# Swapping side chains on a minibinder for XpsE

XpsE is the ATPase that powers type II secretion in Xanthomonas campestris.

Target sequence, possibly a single domain: MEQRSAETRIVEALLERRRLKDTDLVRARQLQAESGMGLLALLGRLGLVSERDHAETCAEVLGLPLVDARQLGDTPPEMLPEVQGLSLRFLKQFHLCPVGERDGRLDLWIADPYDDYAIDAVRLATGLPLLLHVGLRSEIDDLIERWYG

Starting minibinder, 78 residues: MLTQQEKFLNAYEAVEDAAEELFERMVANGEDKNEALDELMEEVEELAKGSGLKSGLVEMIAKHYAKSRFKEKVFDYQ

Predicted starting complex, target first:
Amino acid sequence: MEQRSAETRIVEALLERRRLKDTDLVRARQLQAESGMGLLALLGRLGLVSERDHAETCAEVLGLPLVDARQLGDTPPEMLPEVQGLSLRFLKQFHLCPVGERDGRLDLWIADPYDDYAIDAVRLATGLPLLLHVGLRSEIDDLIERWYG
Amino acid sequence: MLTQQEKFLNAYEAVEDAAEELFERMVANGEDKNEALDELMEEVEELAKGSGLKSGLVEMIAKHYAKSRFKEKVFDYQ
């Protein structure tokens, strides 16, 4: 039995839960073939899957907790030196935000938790193990700008 | 002497700059997007070699990221 990718499992879950229409997926795959963009990113860009459905489905499929950005303060906590080297461009590119440290692990809020390259990039850049929480892209992007902008 | 993390972050910054520069050149000169992307991939390979990092994982991440960023810029431009 071949192991399906996280992205494939998330798309299938969106279809099963009727959060994505079959006809919209066909259109998105055609644009994917032309552009080479990631399928879930394209579905969000085209408005075919809402941010909330994206985040909730990612969290469920991957077994990750969801964030509640309303529980954060207005200023970032003091970050480990290894985290301070991450640039604003880096955070915005991957839609992920360091929010703290817990038990020697970097507490990281992420919009696209299936993006293994982005997660591996954070591990390489910081040398830290990660704790992931899934959040809405718009809320994560707003947090990045408020805290590190 | 730079740490491995610092070397990775410097290479990441160089990859970002290369992707931006090649995209701008493509637009300015009316170049084919696939040819510009191929050139970017060659430049990223050279950047990875010059970084002092010898991990194939670092090269693979840099190529994936550069390609993804370039394609997003092309999509947004069109």
């Amino acid at each position: 039995m071949e192991q399906r990718s996280a992205e494939t499992r998330i798309v299938e879950a969106l279809l099963e839960r009727r959060r994505l229409k079959d006809t919209d997926l066909v259109r998105a795959r055609q644009l994917q073939a032309e552009s080479g963009m990631g399928l879930l990113a394209l579905l969000g860009r085209l408005g075919l899957v809402s941010e909330r459905d994206h985040a909730e489905t990612c969290a469920e499929v991957l077994g990750l907790p969801l964030v509640d950005a309303r529980q954060l303060g207005d200023t970032p906590p003091e970050m480990l030196p290894e985290v301070q080297g991450l640039s604003l461009r880096f955070l915005k590119q991957f839609h992920l935000c360091p929010v703290g440290e817990r038990d020697g692990r970097l507490d990281l809020w992420i919009a696209d938790p299936y993006d293994d390259y982005a997660i591996d990039a954070v591990r390489l850049a910081t040398g830290l193990p990660l704790l992931l929480h899934v959040g809405l892209r718009s809320e994560i992007d707003d947090l990045i700008e408020r805290w590190y902008g | 002497m730079l740490t491995q993390q610092e070397k990775f972050l410097n290479a990441y910054e160089a990859v970002e700059d290369a992707a931006e520069e090649l995209f701008e050149r493509m637009v300015a000169n009316g170049e084919d997007k696939n040819e510009a992307l191929d050139e970017l991939m060659e430049e990223v390979e050279e950047l990875a070699k010059g970084s002092g990092l010898k991990s194939g994982l670092v090269e693979m991440i840099a190529k994936h990221y550069a390609k993804s960023r370039f394609k997003e810029k092309v999509f947004d431009y069109q």

The target site is mostly helical. It offers nonpolar surface at M37 and L42, at F90 and F94, and from Y117 to A125, alongside the polar or charged R45, R89, Q93 and D120. The binder meets it mainly with helices 1 and 3.

Every structure and outcome here is predicted, and none comes from measurement. Each round swaps binder residues in the baseline, the best design so far.

## Round 1: K33→R, R69→N, E72→D

K33 grazes target E34, R69 rests against target Q93, and E72 has no steady partner. Together the swaps are predicted to be very harmful. The variant cannot be placed reliably on the target, so contacts do not reveal which swap is responsible.

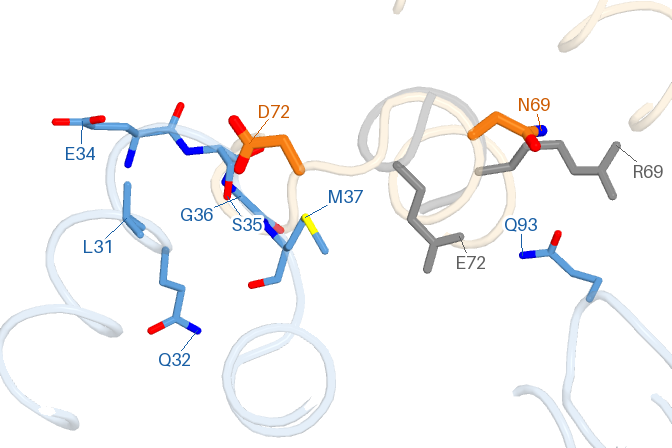
E72→D and R69→N overlaid on the baseline pose near target M37 and Q93, with old side chains gray, new ones orange and target residues blue. In every panel, a dashed line is a polar contact in that particular model; the description keeps to bonds found in a majority of the models.

## Round 2: F8→Y, E16→F, F75→L

F8 lies on target A121, L124 and A125, E16 on target R89, and F75 on target M37 and L42. This set is expected to reduce affinity sharply. No dependable binding arrangement emerges, perhaps because nonpolar contacts on both helices change at once.

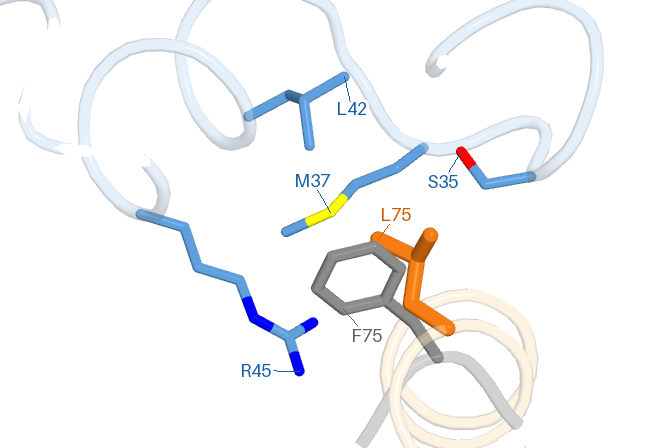
F75→L beside target M37, L42 and R45.

## Round 3: F75→Q

Only F75 changes, giving up the ring that covers target M37 and L42. The swap is predicted to be very harmful, and the binder's position becomes uncertain. A polar amide is probably a poor substitute for a broad hydrophobic face on this patch.

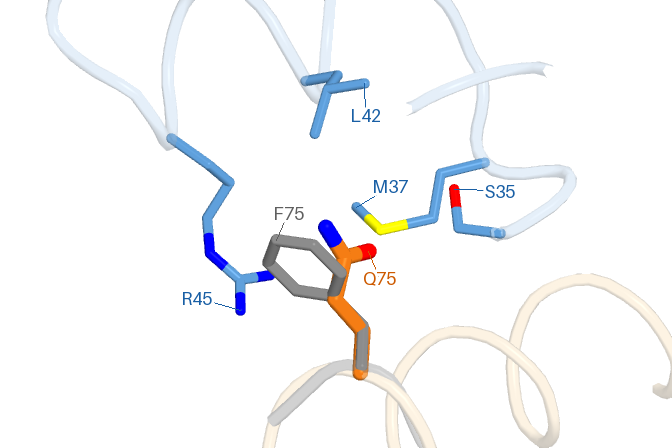
F75→Q overlaid on the baseline pose near target M37 and L42.

## Round 4: Q4→K, K71→L, E72→T

K71 touches target G36, while Q4 and E72 make no lasting contact. The combination is expected to enhance affinity greatly and becomes the baseline.

L71 now reaches target M37 as well as G36, T72 hydrogen-bonds to target Q93, and K4 remains unengaged. Helix 1 contacts also shift, with E16 gaining a hydrogen bond to target S87. Leucine plausibly suits the greasy methionine and threonine the amide of glutamine, but no swap can be credited alone.

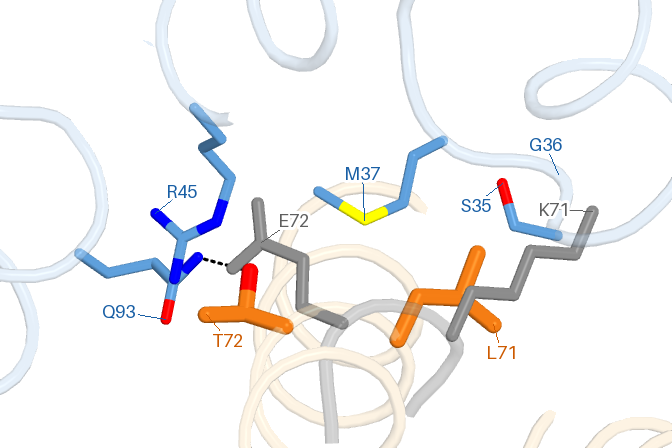
K71→L and E72→T with target G36, M37 and Q93.

## Round 5: L57→G, H64→F, Y65→E

L57 sits against target Y117 and L124. H64 touches target F94 and Y117 and hydrogen-bonds to D115, while Y65 nestles among target F90, Q93 and F94, bonding to the F90 backbone. Replacing all three is predicted to be very harmful. No credible complex results, likely because much of helix 3's packing and hydrogen bonding is removed together.

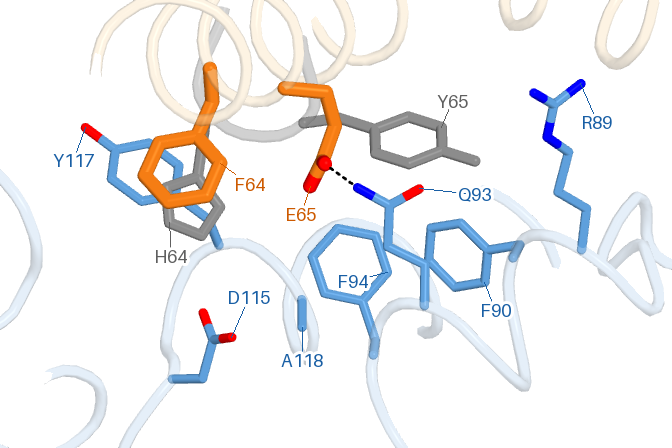
H64→F and Y65→E among target F90, F94, D115 and Y117.

## Round 6: L9→Q, D17→S, Y65→H

L9 meets the target loop at G85 and L86, D17 forms a salt bridge with target R89, and Y65 lies against target F90, Q93 and F94. These swaps are expected to reduce affinity severely. The docking is unresolved, though losing both a charge and nonpolar surface is a reasonable explanation.

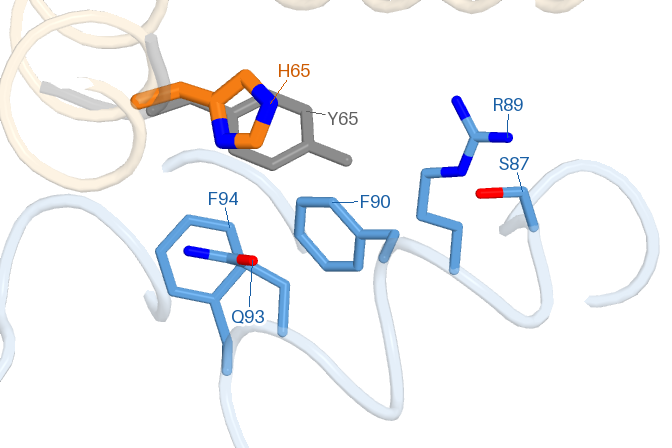
Y65→H near target F90, Q93 and F94.

## Round 7: H64→R, R69→N, D76→I

H64 bonds to target D115, R69 touches target Q93 and the like-charged R89, and D76 pairs with target R45. The trio is predicted to be very harmful, leaving no trustworthy geometry. Arginine may fit poorly where the compact histidine sits, but its effect is not isolated.

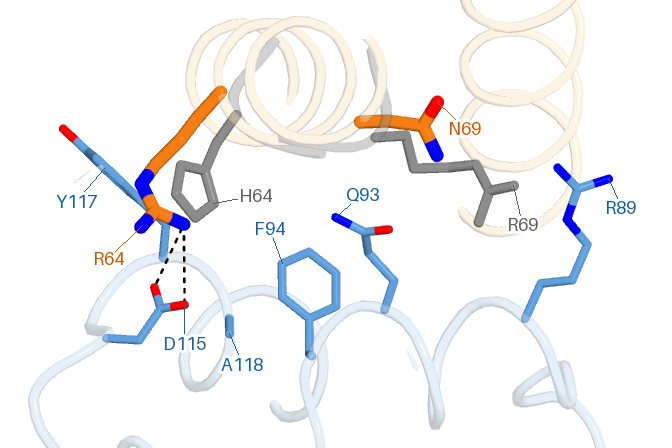
H64→R and R69→N with target R89, Q93, D115 and Y117.

## Round 8: Q5→T, F8→M, S68→P

Q5 touches target E82 and bonds to the T126 backbone, F8 covers target L124 and A125, and S68 lies on target Q93 and F94, with a backbone hydrogen bond to Q93. A large reduction in affinity is expected. The binder has no clear placement. Proline lacks a backbone NH and could distort helix 3, although the other swaps may contribute.

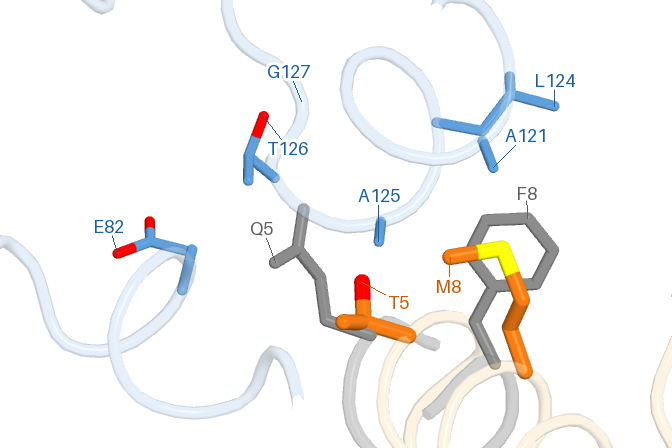
Q5→T and F8→M overlaid on the baseline pose near target E82, L124, A125 and T126.

## Round 9: Q5→Y

Here Q5 changes alone, from its place by target E82 and T126. The swap is predicted to be harmful. Tyrosine lies on target Q84 and G85 instead, while binder L9 loses target L86 and binder Y12 gains target F90. The new packing apparently fails to repay the lost backbone hydrogen bond.

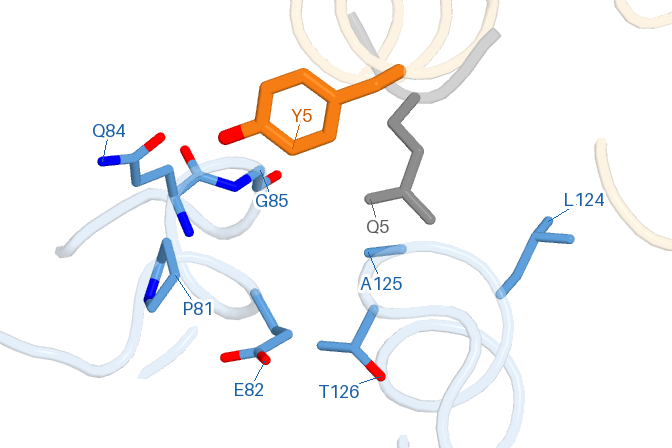
Q5→Y beside target E82, Q84, G85 and T126.

## Round 10: F8→L, K33→Q, R69→D

F8 contacts target L124 and A125, K33 bonds to the backbone of target E34, and R69 adjoins target R89 and Q93. This group is expected to reduce affinity greatly, and it yields no convincing complex. An acid near target R89 looks attractive, but any benefit may be outweighed by shortening this side chain or losing the F8 ring.

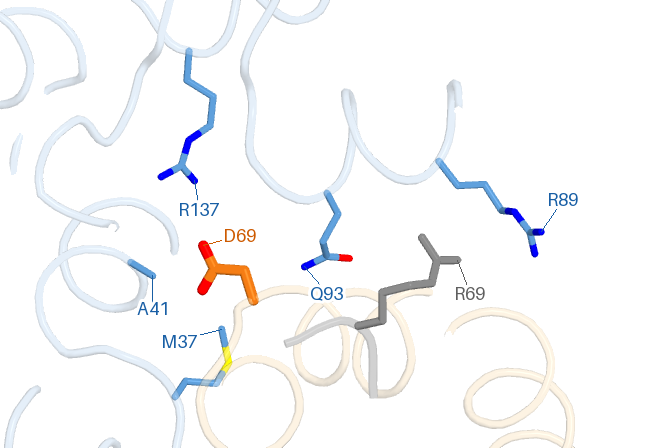
R69→D overlaid on the baseline pose near target R89 and Q93.

## Round 11: Y12→S

Y12 leans on target A121 and A125. Trimming it to serine is predicted to be helpful, and the swap is carried forward.

S12 has no stable target contact, and binder L9 trades target L86 for S87. The contacts do not explain the gain, though removing a bulky ring may let helix 1 settle more comfortably.

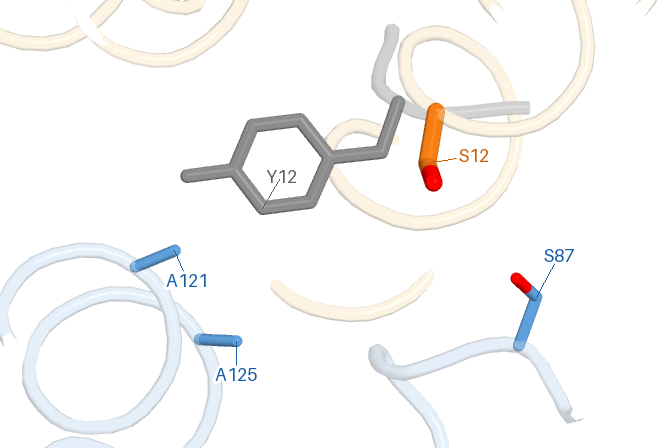
Y12→S with target S87, A121 and A125.

## Round 12: A11→L, L57→K, K73→L

L57 rests on target Y117 and L124, whereas A11 and K73 have no regular target partners. The set is expected to enhance affinity, so all three swaps join the baseline.

K57 forms a salt bridge with target D120, and binder E20 gains one with target R89. Binder R69 also loses its close approach to that arginine. Better charge matching may explain the gain, but L11 and L73, still without steady target contact, could act through the binder's fold.

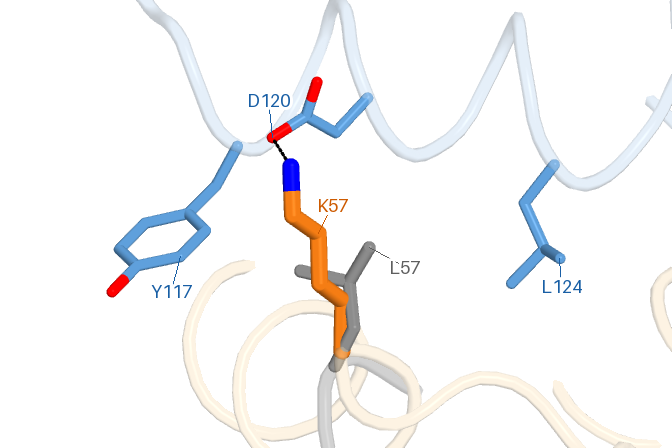
L57→K beside target Y117, D120 and L124.

## Round 13: S55→I, R69→H, D76→F

Loop residue S55 touches target L124, R69 hydrogen-bonds to target Q93, and D76 pairs with target R45. The result is predicted to be harmful. H69 keeps the hydrogen bond, but I55 loses its contact and F76 only brushes the arginine. Those losses, or the added bulk, may be responsible.

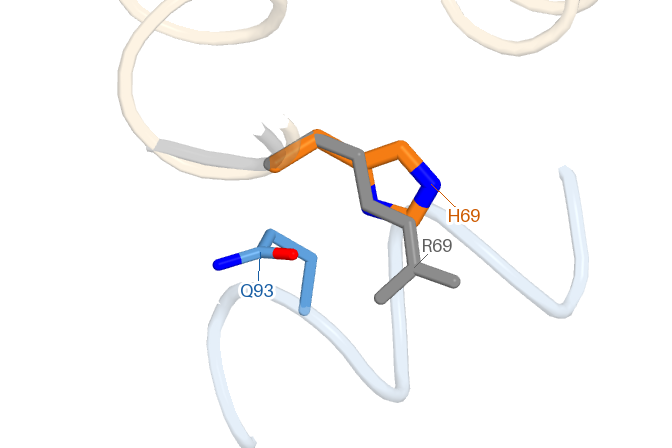
R69→H next to target Q93.

## Round 14: S55→D, K57→L, R69→Y

S55, K57 and R69 engage target L124, D120 and Q93, respectively. Swapping them is predicted to be harmless but no real advance, and the baseline stays.

D55 retains target L124, L57 touches target D120 and L124, and Y69 lies along target R89 and Q93. Salt bridges from binder positions 16, 17 and 57 disappear, so added packing may compensate for lost charge pairs.

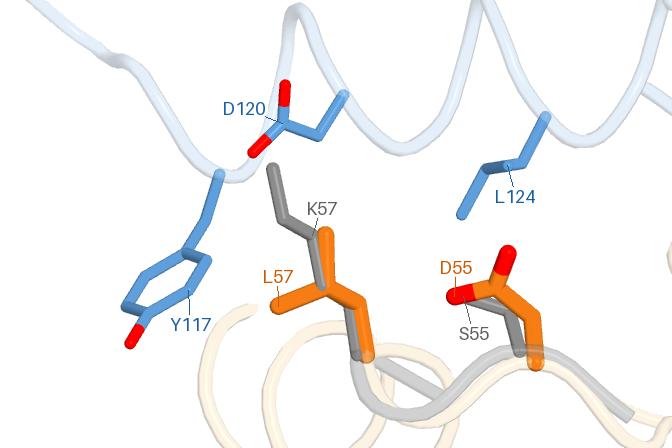
K57→L and S55→D near target Y117, D120 and L124.

## Round 15: E13→K, V58→A, A62→F

E13 skims target R89, V58 skims target L124, and A62 has no persistent contact. Affinity is expected to stay about level, and the swaps are not kept. The new side chains remain marginal to the interface, which probably explains the tolerance. Binder E16 and D17 again lose their salt bridges to target R89.

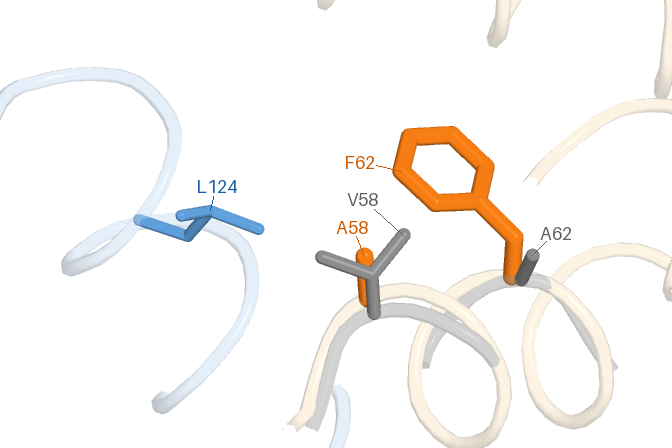
V58→A and A62→F with target L124.

## Round 16: E16→A

E16 hydrogen-bonds to target S87 and forms a salt bridge with target R89. Alanine is predicted to be harmless, without displacing the baseline. A16 still touches the arginine, and binder E13 takes over the bond to target S87. Neighboring acids seem able to cover for one another.

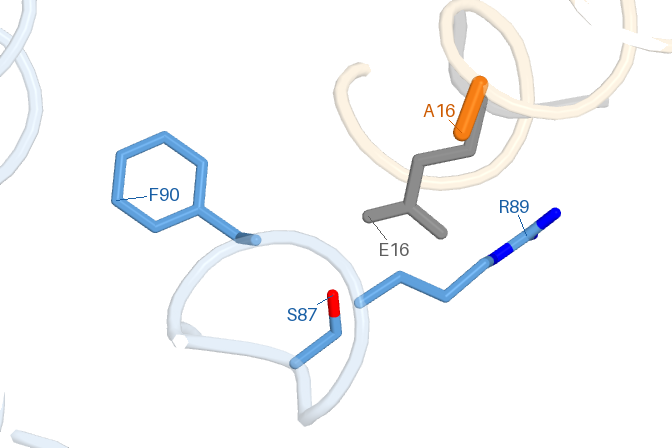
E16→A beside target S87, R89 and F90.

## Round 17: S68→F, T72→S, F75→L

S68 and T72 both bond to target Q93, and F75 spans target M37, L42 and R45. The combination is expected to reduce affinity steeply.

F68 contacts target M37, Q93 and F94, S72 preserves its hydrogen bond, and L75 no longer reaches target L42. That missing contact would fit round 3, although crowding at position 68 and its lost backbone bond may also matter.

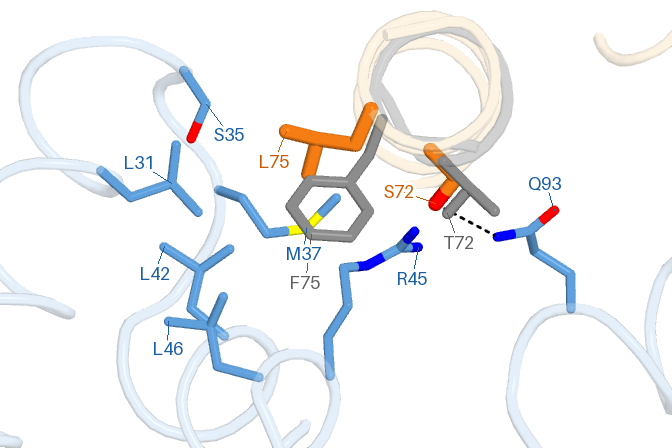
F75→L and T72→S among target M37, L42, R45 and Q93.

## Round 18: E16→H, L71→H, D76→V

E16 engages target S87 and R89, L71 covers target G36 and M37, and D76 pairs with target R45. These swaps are predicted to be harmless overall, and the baseline is retained.

H16 still touches target R89, H71 exchanges target M37 for a hydrogen bond to the S35 backbone, and V76 hardly reaches target R45. The D76 salt bridge appears dispensable here, perhaps because new hydrogen bonds offset it.

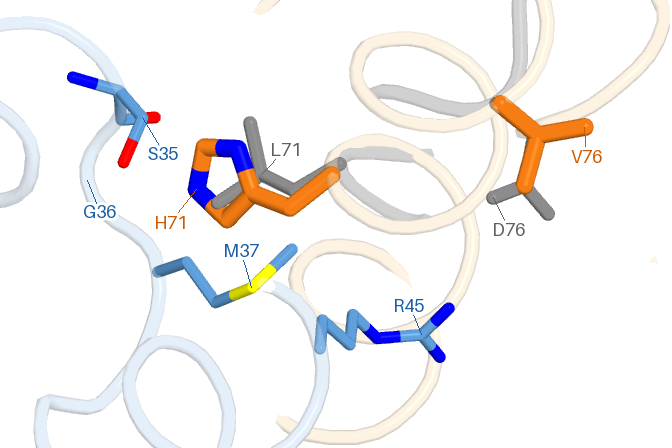
L71→H and D76→V near target S35, G36, M37 and R45.

## Round 19: E20→R

E20 forms a salt bridge with target R89. Reversing its charge is expected to leave affinity about the same, and the swap is not adopted. R20 finds no steady partner, and binder D17 also loses its bridge, suggesting that these charge pairs contribute little individually.

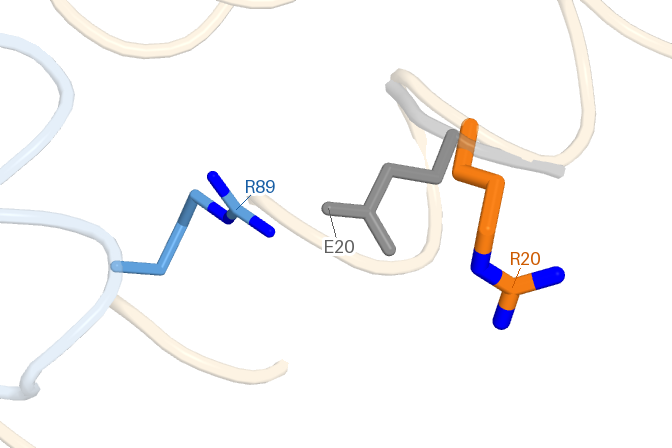
E20→R next to target R89.

## The final design

The best design is the baseline from round 12, carrying Q4→K, A11→L, Y12→S, L57→K, K71→L, E72→T and K73→L. Together these are expected to enhance affinity greatly over the start, and the interface is modelled with confidence.

Final sequence: MLTKQEKFLNLSEAVEDAAEELFERMVANGEDKNEALDELMEEVEELAKGSGLKSGKVEMIAKHYAKSRFLTLVFDYQ

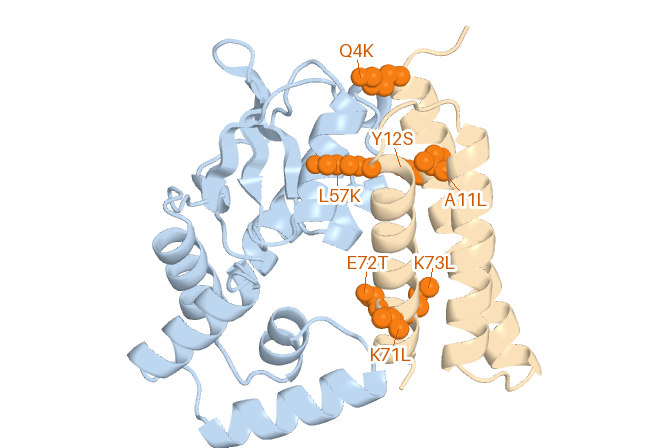
The final complex, with the target pale blue, the binder pale orange and side chains that differ from the start as orange spheres.

## What XpsE wants from a binder

The predictions favor an interface carried largely by helix 3. The clearest preference is for phenylalanine at binder position 75, over target M37 and L42. They also favor keeping H64 and Y65, whose rings combine packing around target F94 with hydrogen bonds, and the small S68, although that evidence comes from grouped swaps. Leucine at 71 and threonine at 72 belong to the set with the largest predicted gain. Position 57 accepts lysine for target D120 or, alongside other swaps, leucine for target L124.

On helix 1, the predictions favor glutamine over tyrosine at 5 and serine over tyrosine at 12. Less directly, they support keeping the nonpolar F8 and L9. Binder acids at 16, 17 and 20 complement target R89, but none of their salt bridges appears essential.

The predictions argue against a polar side chain like glutamine at 75 and against stripping several contacts from helix 3 at once. Leucine at 75 and proline or phenylalanine at 68 are also suspect, though each appears only in combination.